User: The target is a putative ATP-dependent zinc protease domain-containing protein from Pseudomonadota: MPARSDRLDRPLCTPGRPVADAPAKRIVGWREWVRFPELSDVMIKAKFDTGARTSALHAWDITPFEKAGEPWIAFQLHPLQRNDAERIDCQAPLHDRREVVNSGGGRELRYVILTTLRLGDAAWPIEVTLTNRDEMGFRLLVGRTAMHGRLVVDPDRSYVHGRRRKKKKKTRAAAALSRGDGGEAR

The starting minibinder is: MERKIFIRIVNLSDGIIFIILILYKRKGNKWDIKTYVFDANNKEDLERFIEIVEEAIKEIIESEQ

The predicted pose of the binder on its target:
Amino acid sequence: MPARSDRLDRPLCTPGRPVADAPAKRIVGWREWVRFPELSDVMIKAKFDTGARTSALHAWDITPFEKAGEPWIAFQLHPLQRNDAERIDCQAPLHDRREVVNSGGGRELRYVILTTLRLGDAAWPIEVTLTNRDEMGFRLLVGRTAMHGRLVVDPDRSYVHGRRRKKKKKTRAAAALSRGDGGEAR
Amino acid sequence: MERKIFIRIVNLSDGIIFIILILYKRKGNKWDIKTYVFDANNKEDLERFIEIVEEAIKEIIESEQ
């Protein structure tokens, strides 16, 4: 049997060719807001980590089950840091299941899904490992298998491809006031 | 002996379309899972998708004889 090592180019998937045939890789900041269209189109803050091979998503209540006799996994996402009031129940077909040794030396069972990542106007399928813990304040860590052939990480930039926080009227209202929208009476 | 084919289409609003093919093979108490992704807007990917599905169907038919 061929080695089923989890090398970046192992064909657990057909080669995930870039959907856009752009001649150059897309620049990303070391952190970006992304979406998972298949997971209720959740918007989530991601760290792009070239030191990590595989992507990891912090999920809650990770539970394998069978749907029509096929292996699936249920999980809950909490997209906001330090706020668990927003909870999104998700289900996906199980892609892979692995035992790993965590940083504390214990063994953990990790479930892998295949799902679409959207970054700005680009979207492509990635493998994502579901994990019980944050990666340094990030729900999502994007690894090399998701970046291969597509992305270059700029450590000096953030949120190049869009922002989650819509600018509240506080700042723009102040700018409008400073531009004299009511100053004509004075 | 149990084998299953699962096909899912991911159709994004900007015309990006993926075909996800999952081949399941029962091995003892667990599933051996192979997942493929094809760009539906790419002719070579569609040709490869057809080839893989045809082979998977042949394997199902042969296992049921």

How does it sit?

Advisor: The structures and binding effects here all come from computation, not experiment. The binder lays three strands against the target. On the first, Arg8 forms a salt bridge with target Glu38, and Leu12 rests on target Pro37. On the second, Phe18, Ile20, Ile22 and Tyr24 cover a stretch including target Pro125, Leu114, Pro93 and Pro71. On the third, Ile33 and Thr35 meet target His95.

User: Is binding impaired by Leu12→Tyr in the binder?

Advisor: Yes, it is predicted to be severely impaired. Leucine sits against target Pro37, whereas the mutant has no reliable placement. A long aromatic side chain may not fit there.

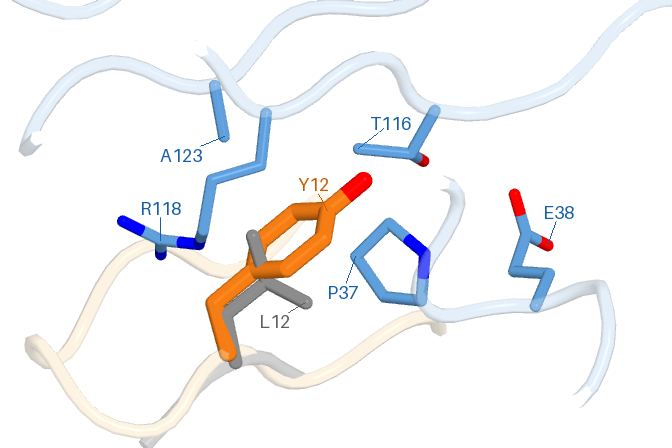
Leu12→Tyr overlaid on the earlier pose near target Pro37 and Arg118, with the old side chain gray, the new one orange and target residues blue. In every panel, a dashed line is a polar contact in that particular model; only those that persist from model to model count as bonds in the text.

User: Does a mutant with Leu12→Asn, Arg26→Lys and Ile33→Asp bind more tightly or more loosely?

Advisor: Far more loosely, by prediction, and its position is uncertain. Arg26 only grazes target Glu66, but Leu12 covers target Pro37 and Ile33 lies against target Leu94 and His95. Making both greasy contacts polar could be costly, though the blame can't be divided.

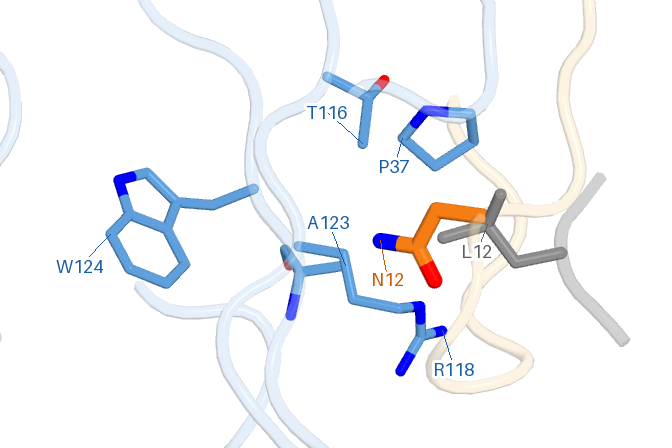
Leu12→Asn overlaid on the earlier pose near target Pro37, Thr116 and Arg118.

User: True or false: Ile33→Ser strengthens binding.

Advisor: False; predicted binding gets weaker, with no dependable pose. Serine is probably too small and polar to replace isoleucine against target Leu94 and His95.

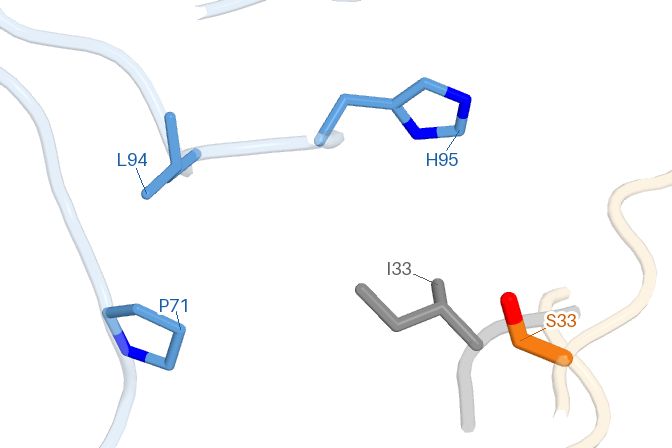
Ile33→Ser beside target Pro71, Leu94 and His95.

User: Does Ile20→Val weaken or strengthen the association?

Advisor: It strengthens the modelled association, making this the best design so far. The shorter second-strand side chain gives up target Leu114 and just brushes target Glu38, while binder Ile33 gains contact with target Pro71. The binder may settle differently, but the contacts don't clearly explain the gain.

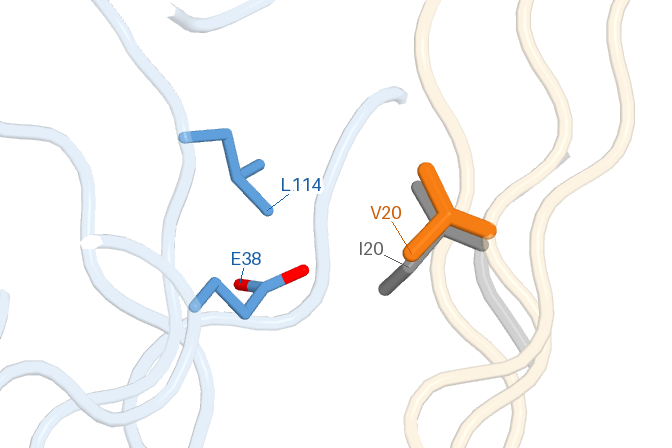
Ile20→Val with target Glu38 and Leu114.

User: Imagine the best design so far with only Thr35→Ser added. How would its affinity compare?

Advisor: Its predicted affinity is much lower. Threonine hydrogen-bonds to target His95 and touches both that ring and target Leu114; the mutant cannot be placed with confidence. Serine keeps the hydroxyl but lacks the methyl, which may matter in this particular design.

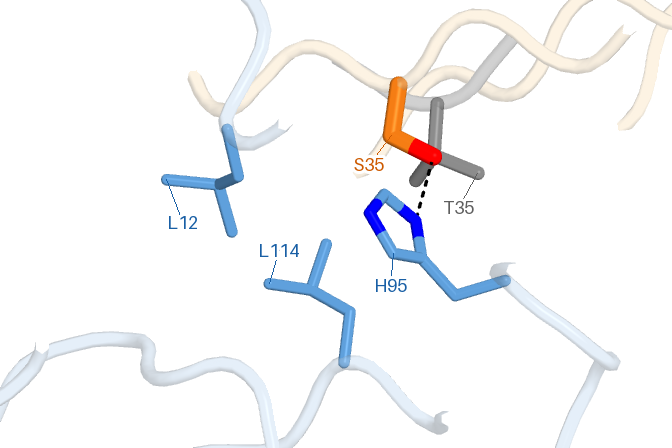
Thr35→Ser near target His95 and Leu114.

User: Does binding get worse or better with Lys30→Glu?

Advisor: Better, the prediction says, so it is carried forward. Either side chain at this third-strand position only skims target Arg97. Swapping a positive charge for a negative one near arginine plausibly helps, although no salt bridge appears.

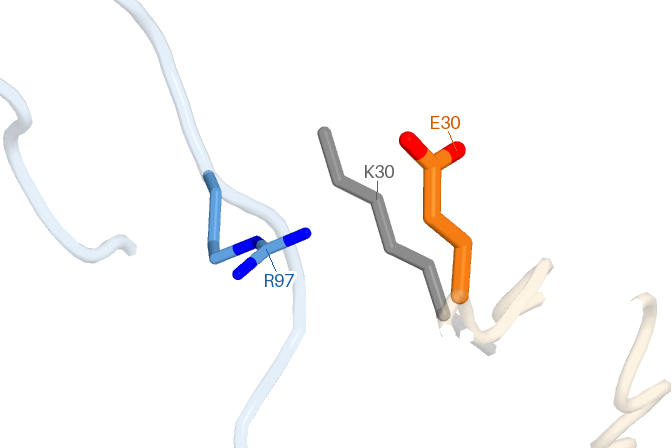
Lys30→Glu near target Arg97.

User: Is binding impaired by Phe6→Ala, Val20→Tyr and Val37→Ala together?

Advisor: Not at all; computed binding is enhanced, and all three are kept. Where valine scarcely reaches the target, Tyr20 lies against target Leu114, Thr115 and Pro125 and hydrogen-bonds to both the backbone and side chain of target Thr116. Ala37 keeps target Pro125 but releases Leu114. Ala6 retains only a glancing contact with target Glu70, and binder Arg8 now reaches target Pro93. Tyrosine looks the likeliest contributor, perhaps given room by Ala37, but this mutant can't separate them.

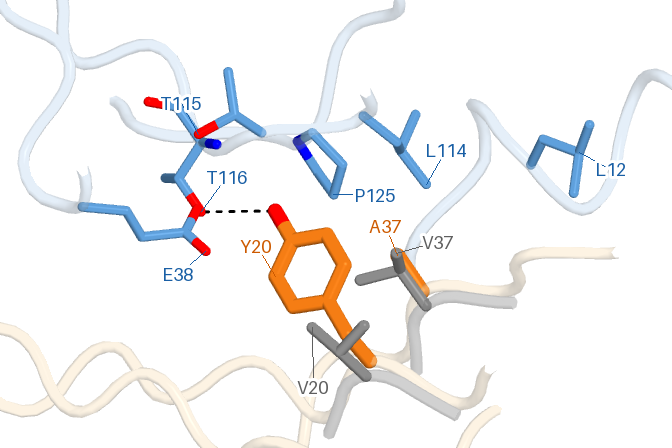
Val20→Tyr and Val37→Ala around target Leu114, Thr115, Thr116 and Pro125.

User: With Thr35→Ser and Val53→Tyr added, is binding tighter or looser?

Advisor: Tighter in the prediction, and this becomes the best design so far. Ser35 keeps the hydrogen bond and contact with target His95 but leaves target Leu114. Position 53, on the helix, has no lasting target contact before or after. Binder Arg8 gains a hydrogen bond to the backbone of target Leu114, and binder Leu12 gains contact with target Arg118.

The same serine fared badly earlier, so context evidently matters. Tyr20 now covers target Leu114, perhaps making threonine's methyl dispensable, but Tyr53 could also be responsible.

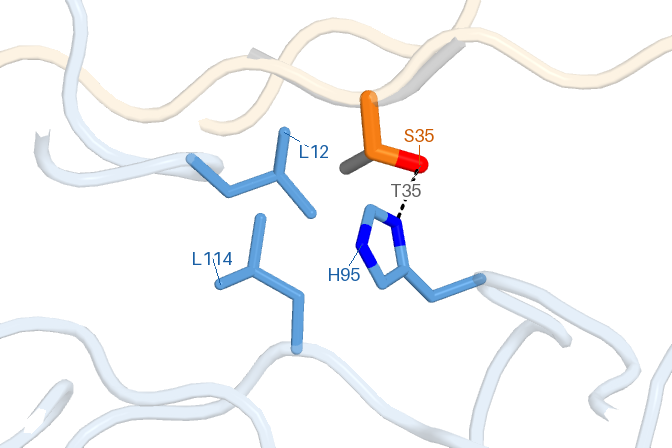
Thr35→Ser beside target His95 and Leu114.

User: True or false: Ser35→Tyr strengthens binding.

Advisor: False; binding is expected to be much weaker. The ring touches target Pro93, His95 and Leu114, but the hydrogen bond to His95 disappears and the binder shifts. Binder Arg8 and Leu12 lose their newly gained contacts, and Tyr20 loses target Thr115. The extra bulk seems to push the binder out of position.

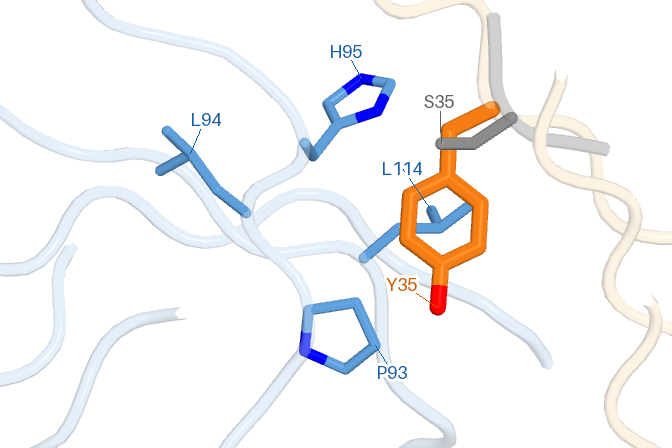
Ser35→Tyr among target Pro93, His95 and Leu114.

User: Do Tyr24→Asn, Tyr36→Phe and Ala37→Glu weaken or strengthen the association?

Advisor: They greatly weaken the predicted association, leaving no trustworthy pose. Tyr24 normally covers target Glu70 and Pro71, Ala37 meets target Pro125, and Tyr36 hardly reaches target Leu114. Losing the ring at 24 or putting a charge against proline could each hurt.

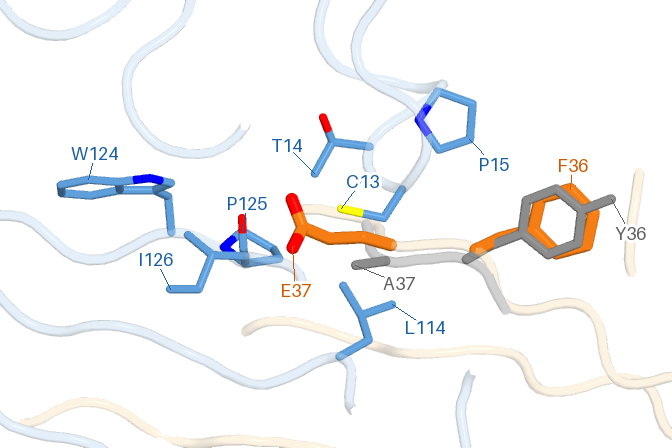
Tyr36→Phe and Ala37→Glu overlaid on the earlier pose near target Leu114 and Pro125.

User: Imagine changing only Tyr20→Pro. How would affinity compare?

Advisor: Modelled affinity is far lower, and the placement is unreliable. Proline cannot supply tyrosine's broad contact or its hydrogen bonds to target Thr116. Lacking a backbone NH, it probably disrupts the binder's strand too.

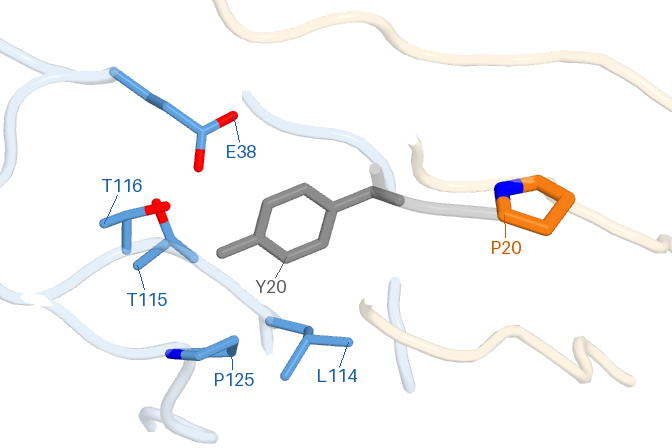
Tyr20→Pro overlaid on the earlier pose near target Leu114, Thr116 and Pro125.

User: Does binding get worse or better with Tyr20→Trp?

Advisor: Much worse, as computed. Tryptophan still covers target Leu114, Thr115 and Pro125, and adds contact and a hydrogen bond with target Glu38, but both bonds to target Thr116 vanish. Binder Arg8 loses target Leu114, Leu12 loses target Arg118, and Ile16 loses target Ala123. This suggests that tyrosine's shape and hydroxyl matter beyond simply being aromatic.

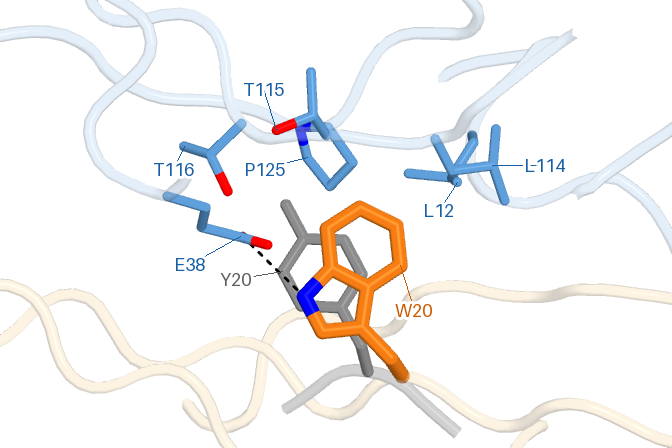
Tyr20→Trp among target Glu38, Leu114, Thr116 and Pro125.

User: Is binding impaired by Tyr36→Phe alone?

Advisor: No, predicted binding is roughly preserved, and the best design so far keeps tyrosine. Either ring merely grazes target Leu114, so the hydroxyl seems unimportant. That points toward Asn24, Glu37 or both in the earlier triple mutant.

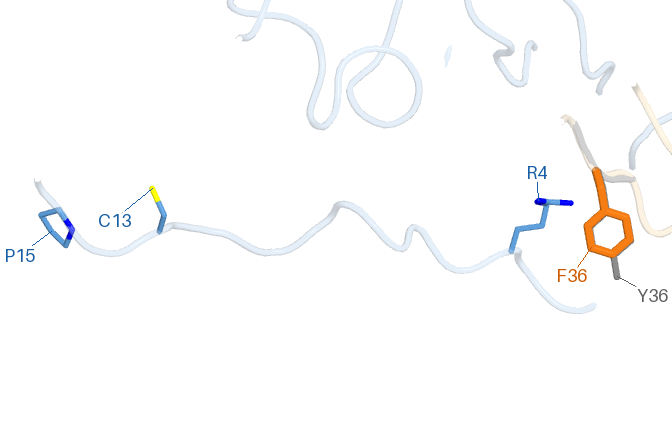
Tyr36→Phe near target Arg4, Cys13 and Pro15.

User: Do Ile5→Glu, Leu12→Phe and Ile16→Glu give tighter or looser binding?

Advisor: Much looser, according to the prediction. Glu16 trades contact with target Ala123 for a salt bridge with target Arg118. Phe12 keeps target Pro37 but exchanges Arg118 for Thr116. Position 5 loses its faint contact with target Glu70, and binder Lys4 loses its hydrogen bond to the backbone of target Ala68. No single substitution can be blamed, but the new salt bridge doesn't compensate.

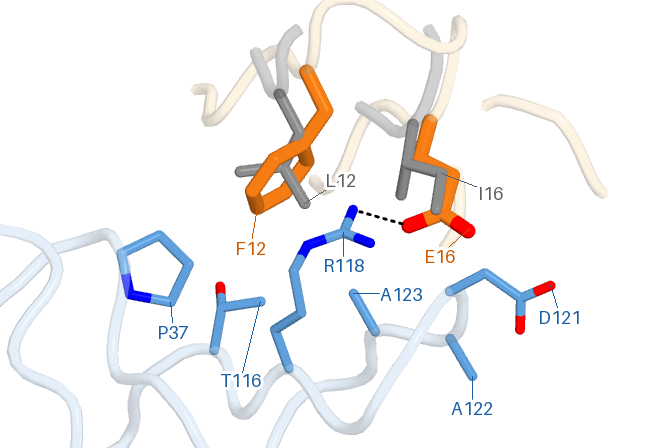
Leu12→Phe and Ile16→Glu near target Pro37, Arg118 and Ala123.

User: True or false: Ile22→Tyr strengthens binding.

Advisor: False; computed binding is essentially unchanged, so isoleucine stays. Both side chains rest on target Pro93, but the pose moves. Binder Arg26 gains a salt bridge and Trp31 a hydrogen bond with target Glu66, and Lys4 bonds to the backbone of target Gly69. Meanwhile binder Arg8 loses target Leu114 and Leu12 loses target Arg118, so gains and losses appear to cancel.

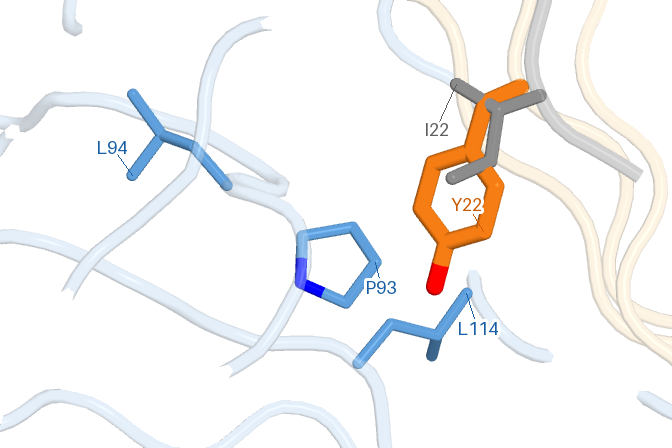
Ile22→Tyr beside target Pro93, Leu94 and Leu114.

User: Which design is best overall, and what does this target want?

Advisor: The best carries Phe6→Ala, Ile20→Tyr, Lys30→Glu, Thr35→Ser, Val37→Ala and Val53→Tyr. It has a confidently modelled interface and is predicted to bind far better than the start: MERKIAIRIVNLSDGIIFIYLILYKRKGNEWDIKSYAFDANNKEDLERFIEIYEEAIKEIIESEQ

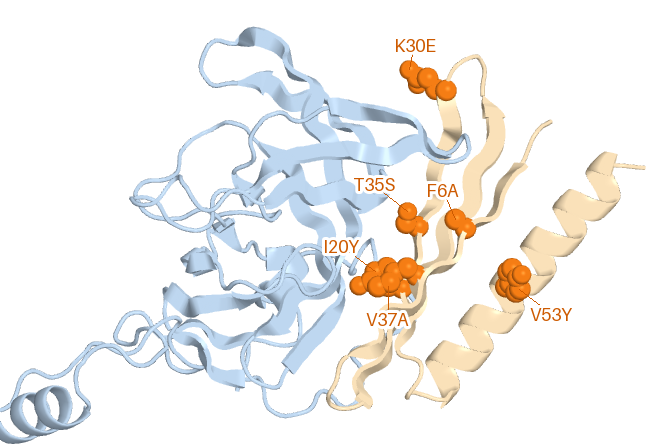
The final complex, with the target pale blue, the binder pale orange and side chains that differ from the start as orange spheres.

The predictions favor a largely nonpolar strand face with well-placed hydrogen bonds. On the binder, that means tyrosine at 20, covering target Leu114 and Pro125 while bonding to Thr116; leucine at 12 against target Pro37; and isoleucine at 33 against target Leu94 and His95. Position 35 suits a small hydroxyl side chain for target His95, with serine or threonine depending on context, and position 30 prefers glutamate to lysine near target Arg97.

Binder Arg8 and Asp14 pair with target Glu38 and Arg118, and Phe18 covers target Ala123 through Pro125, though none is tested by substitution. Positions 22 and 36 tolerate the aromatic swaps tried.

The predictions disfavor tyrosine at 12 or 35, proline or tryptophan at 20, and serine at 33. Less certainly, since the evidence comes from combined substitutions, they argue against polar or charged replacements at 12, 16, 24 and 37.